Client: The target is nucleoid-associated protein J4F46_00670: MNRQKRRQAKRQQGKQQSQSQAQAHQPLAMLQKVQEELESLTVEGSAGGGVVKVVITGKQTVESVEIAPEAIEDLEMLQDLITAAVNDGLTKSQELASEKIGALTGGMNIPGLT

The starting binder is: SNESKSDKKDKKEIRRLLRQLEKADDLDDQIKLLKQIIEVMKKLGASSDLINFFETIYALVELYKDADEKIRKALRKILKTVAKKGLIIFNQ

Consultant: Every structure and outcome here is computed, with no lab measurement behind it.

Client: The first trial makes D49E and T56Q in the binder. D49 touches target P111, and T56 meets L31, Q32 and Q35. True or false: the variant binds less tightly than its parent, the best design so far.

Consultant: True, predicted binding is far weaker, so the parent stays. No reliable pose emerges to show which change is responsible.

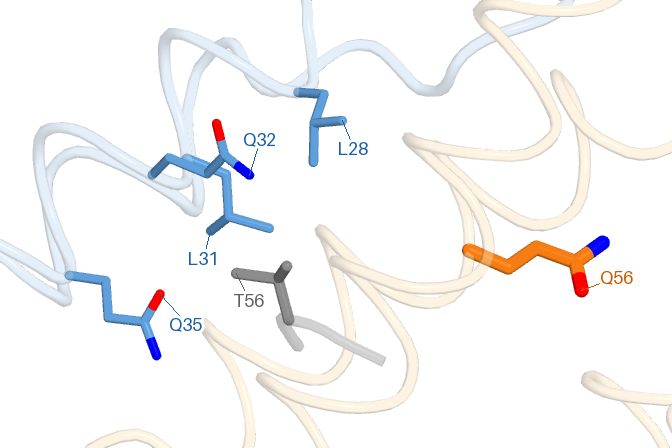
T56Q laid onto the parent's pose near L28, L31, Q32 and Q35, with the old side chain gray, the new orange and target residues blue. Each close-up shows one of several predicted models, with close polar atoms joined by dashes; a bond that most other predictions lack is treated as absent in the text.

Client: F53 nestles among target P27, L28, L31, M108, I110 and P111, while A74 grazes I101 and T105. Could F53L with A74Q cost some grip?

Consultant: Yes, the modelled grip loosens. Q74 hydrogen-bonds to target S98, but L53 loses M108, I110 and P111. Leucine may be too small to bridge both patches.

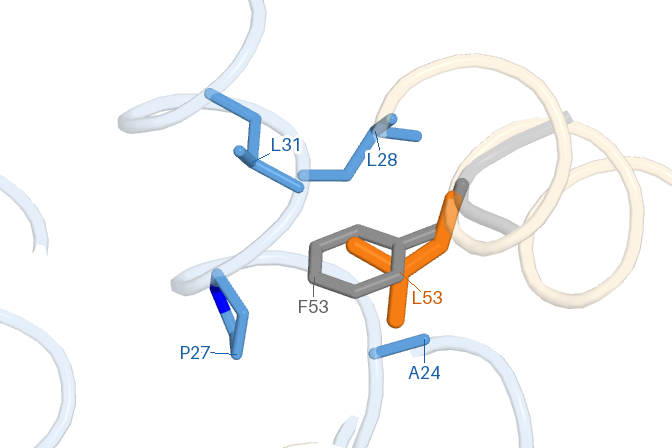
F53L near target A24, P27, L28 and L31, with the parent laid onto the new pose.

Client: D49 touches target P111, and I78 contacts I101, L104, T105 and M108. True or false: D49E with I78F would boost affinity.

Consultant: True, predicted affinity rises, and this becomes the parent. The longer E49 also reaches target L28, while F78 rests on L104 and T105. Either may improve the fit. Since D49E also featured in the first trial, T56Q now looks the likelier problem there.

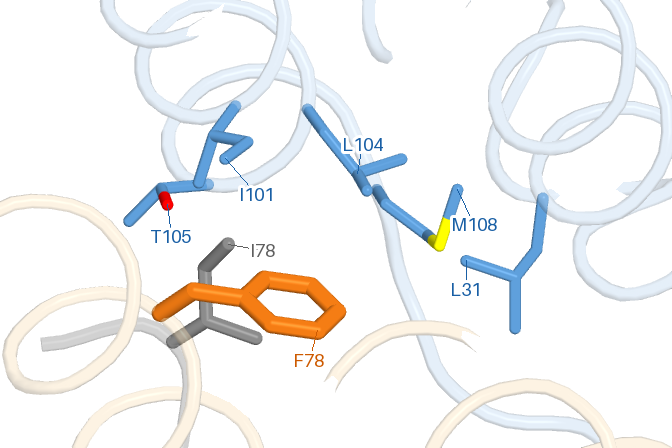
I78F beside target I101, L104, T105 and M108.

Client: L60 skims target L31, Q35, L38 and L104, and I89 touches I110 and L113. True or false: L60Y with I89M binds less tightly.

Consultant: True, by a large predicted margin. Y60 presses on target Q35, L38 and L104, M89 trades L113 for G112, and E49 loses L28 and P111. The bulky tyrosine may push the helix out of place.

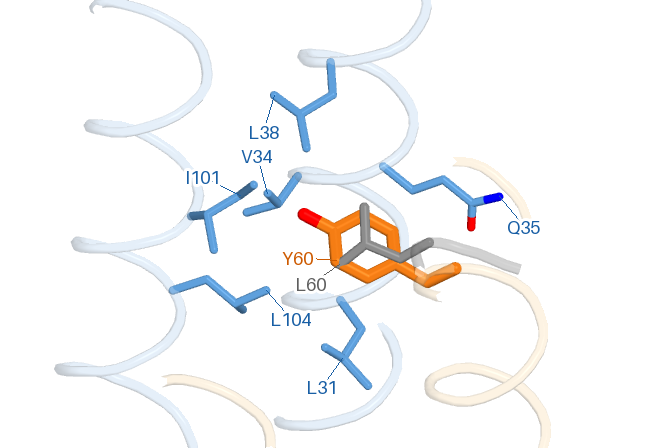
L60Y among target L31, Q35, L38 and L104.

Client: K85 hydrogen-bonds to target N109 and the M108 backbone and, like I89, touches I110 and L113. Could K85Y with I89V cost some grip?

Consultant: Yes, the computed grip weakens. Y85 bonds to the backbone of target Q23 and A24 instead, and neither new residue holds L113. The target's tail probably fits less well.

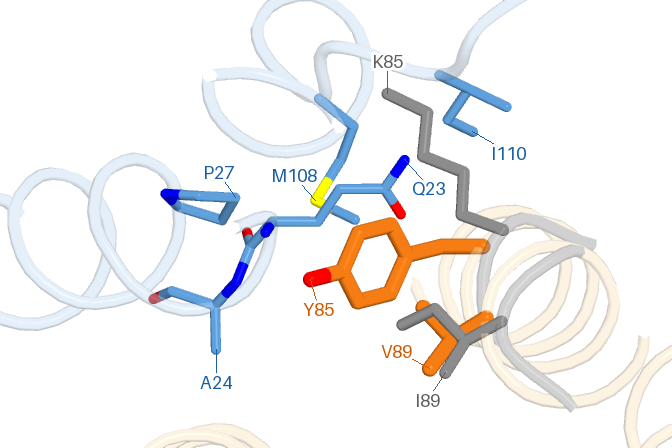
K85Y and I89V near target Q23, A24, M108 and I110, with the parent laid onto the new pose.

Client: E49 and N52 both touch target L28, and E49 also meets P111. True or false: E49L with N52T would boost affinity.

Consultant: False, predicted affinity plunges. With no dependable pose, the cause stays unclear.

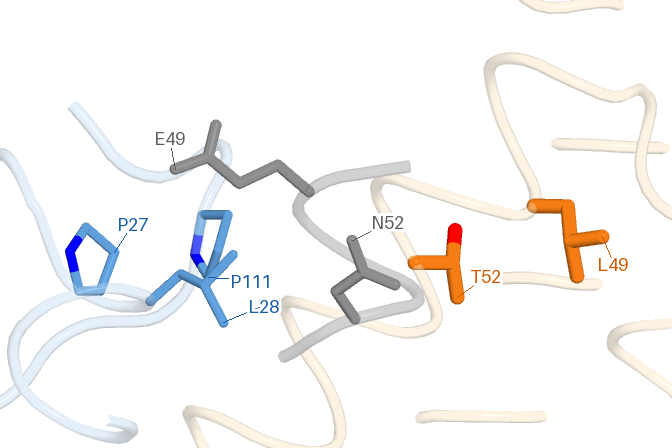
E49L and N52T laid onto the parent's pose near target P27, L28 and P111.

Client: F53 bridges the target's L28 and I110 patches, and A74 touches I101. True or false: F53I with A74K binds less tightly.

Consultant: True, modelled binding weakens. I53 gives up target P27, M108 and I110, and K74 lies against S98. The ring's breadth again seems missed, though the lysine may contribute.

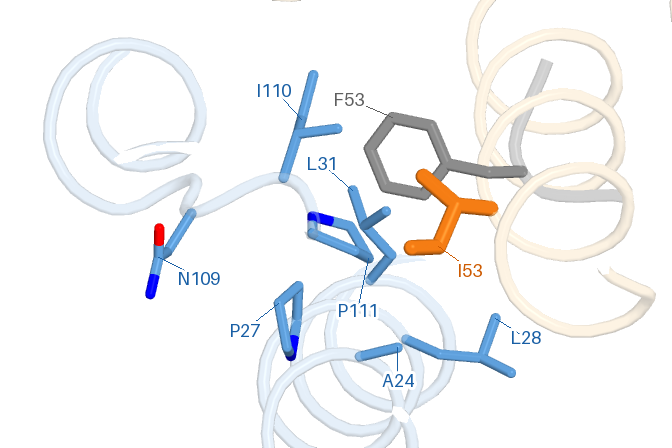
F53I near target A24, L28, L31 and P111.

Client: A74 touches target I101, while R76 has no lasting contact. Could A74D with R76Q cost some grip?

Consultant: No, the predicted grip tightens, and both changes carry forward. D74 keeps target I101 and hydrogen-bonds to S98, whose hydroxyl suits a carboxylate. Q76 stays clear of the target. The bond may help, though it is not isolated, and Q74 also bonded there in a weaker variant.

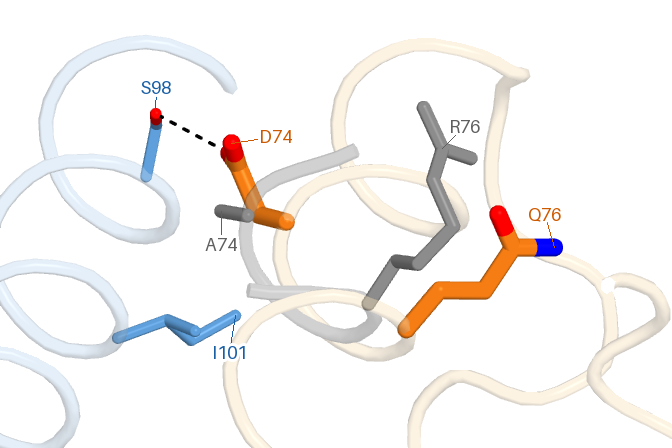
A74D and R76Q, shown with target S98 and I101.

Client: L63 contacts target L38, E39 and K59, and K85 holds the M108 backbone, I110 and L113. True or false: L63Q with K85F would boost affinity.

Consultant: False, computed affinity falls sharply. The pose moves, Q63 keeps only target K59, and F85 loses L113 and the backbone bond, which phenylalanine's side chain cannot make. Those losses may loosen both ends of the interface.

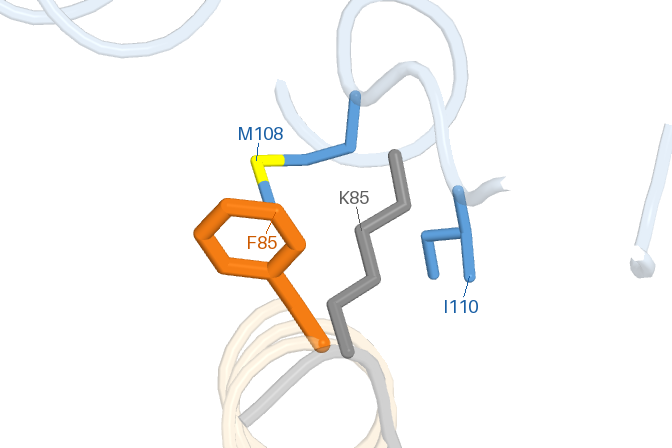
K85F near target M108 and I110, with the parent laid onto the new pose.

Client: I71 sits on target Q94, A97 and S98, and I89 on I110, G112 and L113. True or false: I71Q with I89F binds less tightly.

Consultant: True, predicted binding drops. F89 keeps the same partners, but Q71 retains only target Q94, suggesting that polar glutamine fills this spot poorly.

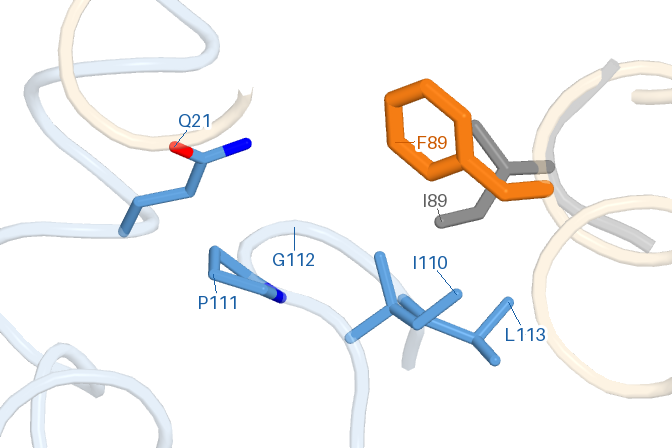
I89F near target I110, G112 and L113, with the parent laid onto the new pose.

Client: F53 spans its two hydrophobic patches, and G86 brushes target I110. Could F53L with G86K cost some grip?

Consultant: Yes, a great deal in the prediction. L53 holds only target P27 and L28, and K86 merely skims Q23. The lost bridge is a plausible cause.

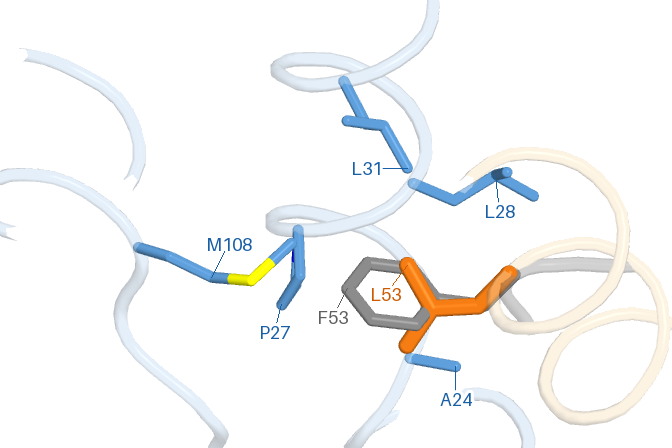
F53L near target P27, L28, L31 and M108, with the parent laid onto the new pose.

Client: F53 has that same setting, and I89 touches target I110, G112 and L113. True or false: F53D with I89V would boost affinity.

Consultant: False, expected affinity falls steeply, and no trustworthy pose remains. Burying a charge among hydrophobic residues is probably costly, though I89V may add to the loss.

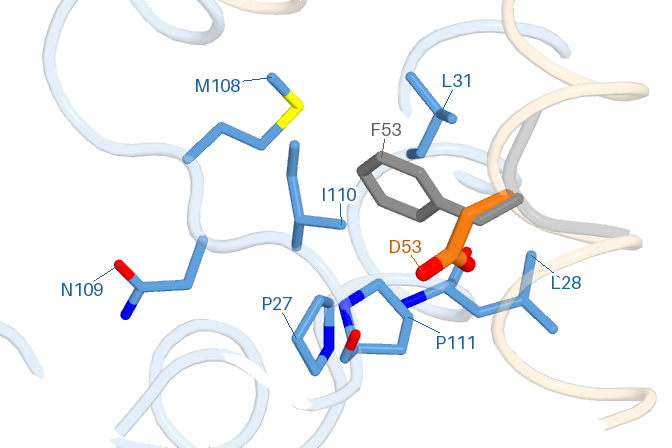
F53D laid onto the parent's pose among target L28, L31, M108 and I110.

Client: L75 touches target I101, and F78 rests on L104 and M108. True or false: L75I with F78H binds less tightly.

Consultant: True, modelled binding declines. I75 keeps target I101, but H78 bonds to the S98 backbone, and F53 leaves P27, L28 and L31 as the binder shifts. The polar ring may favor a poorer placement.

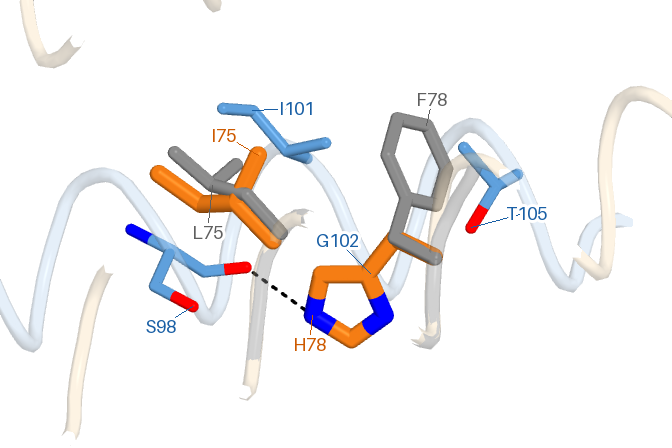
F78H and L75I near target S98, I101, G102 and T105, with the parent laid onto the new pose.

Client: E49 touches target L28 and P111, and L75 meets I101. Could E49R with L75V cost some grip?

Consultant: Yes, the predicted grip is far looser. R49 lies near target K15, another positive charge, and the shorter V75 hardly reaches I101. Repulsion and lost packing could both matter.

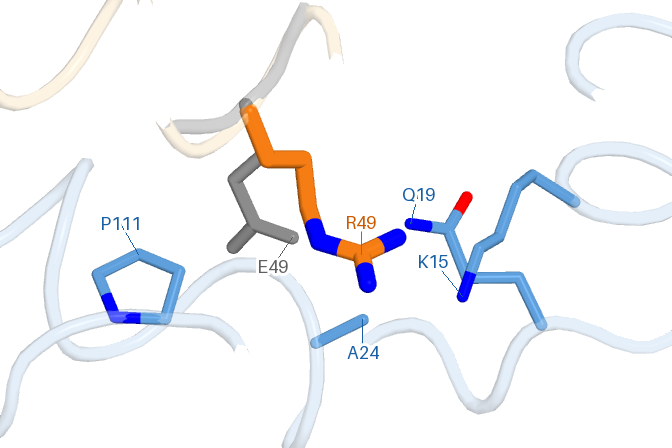
E49R near target K15 and P111, with the parent laid onto the new pose.

Client: F53 links target P27, L28 and L31 with M108, I110 and P111, while K77 touches T105. True or false: F53L with K77M would boost affinity.

Consultant: False, computed affinity drops greatly. L53 keeps only the first patch, and M77 just grazes target T105. F53L has lost ground with every partner change, which points to the missing ring.

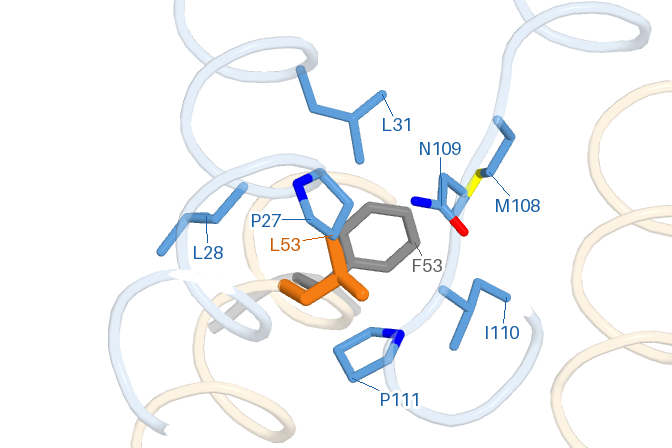
F53L among target P27, L28, L31, M108 and I110.

Client: L44 has no stable contact, and L63 meets target L38, E39 and K59. True or false: L44H with L63H binds less tightly.

Consultant: False, predicted binding tightens, making this the parent. H44 stays off the target, H63 keeps E39 and K59, and Y64 gains a hydrogen bond to the L38 backbone. Histidine may suit these charged neighbors, but neither change is isolated, and the Q63 variant suggests polarity alone is not enough.

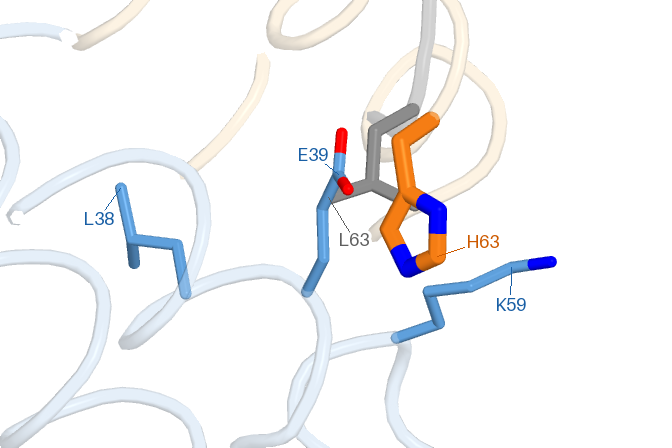
L63H beside target L38, E39 and K59.

Client: D68 hydrogen-bonds to target Q60 and Q94, and I71 sits on Q94, A97 and S98. Could D68N with I71V cost some grip?

Consultant: Yes, the modelled grip slackens. N68 bonds only to target Q60, and V71 scarcely reaches its neighbors. Both probably weaken the hold around Q94.

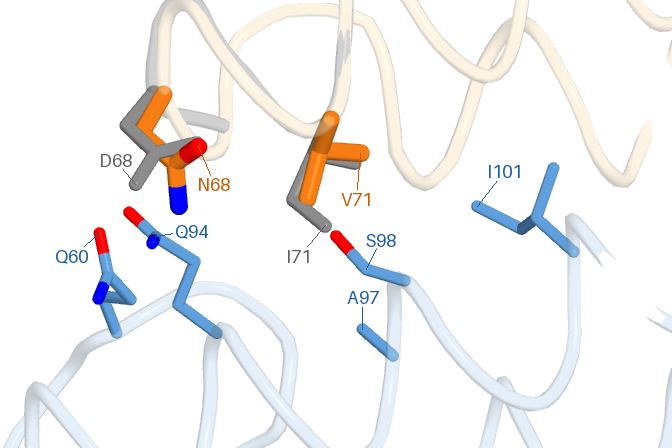
D68N and I71V near target Q60, Q94, A97 and S98.

Client: Which design comes out best?

Consultant: The one carrying L44H, D49E, L63H, A74D, R76Q and I78F, predicted to bind far better than the start: SNESKSDKKDKKEIRRLLRQLEKADDLDDQIKLLKQIIEVMKKHGASSELINFFETIYALVEHYKDADEKIRKDLQKFLKTVAKKGLIIFNQ

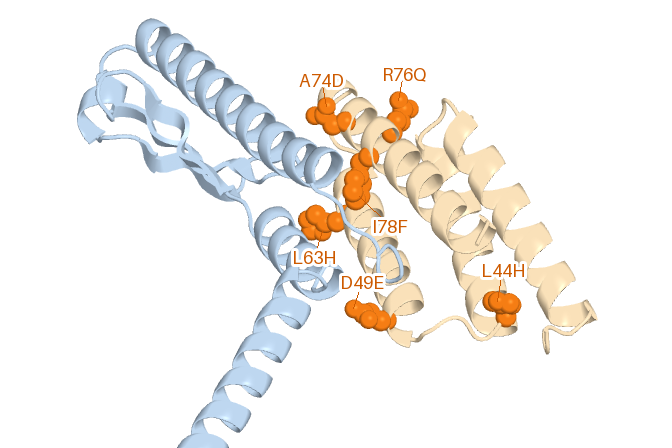
The final complex, with the target pale blue, the binder pale orange and changed side chains as orange spheres.

Client: What does this target want from a binder?

Consultant: The predictions favor a hydrophobic core on two binder helices. F53 bridges the target's L28 and I110 patches, I71 covers A97, L75 meets I101, and F78 rests on L104 and M108. Compact T56 and L60 lie along the target helix bearing Q35, while K85 and I89 hold the tail, with K85 bonding to its backbone.

Around that core, they favor acidic E49 beside target L28 and P111, H63 by E39 and K59, and hydrogen bonds from Y64 to the L38 backbone, D68 to Q60 and Q94, and D74 to S98.

They disfavor smaller or charged residues at binder position 53, extra bulk at 56 or 60, leucine or arginine at 49, polar replacements at 71 or 78, valine at 71, 75 or 89, and aromatics at 85. All changes came in pairs, so each preference is an inference, best supported for F53.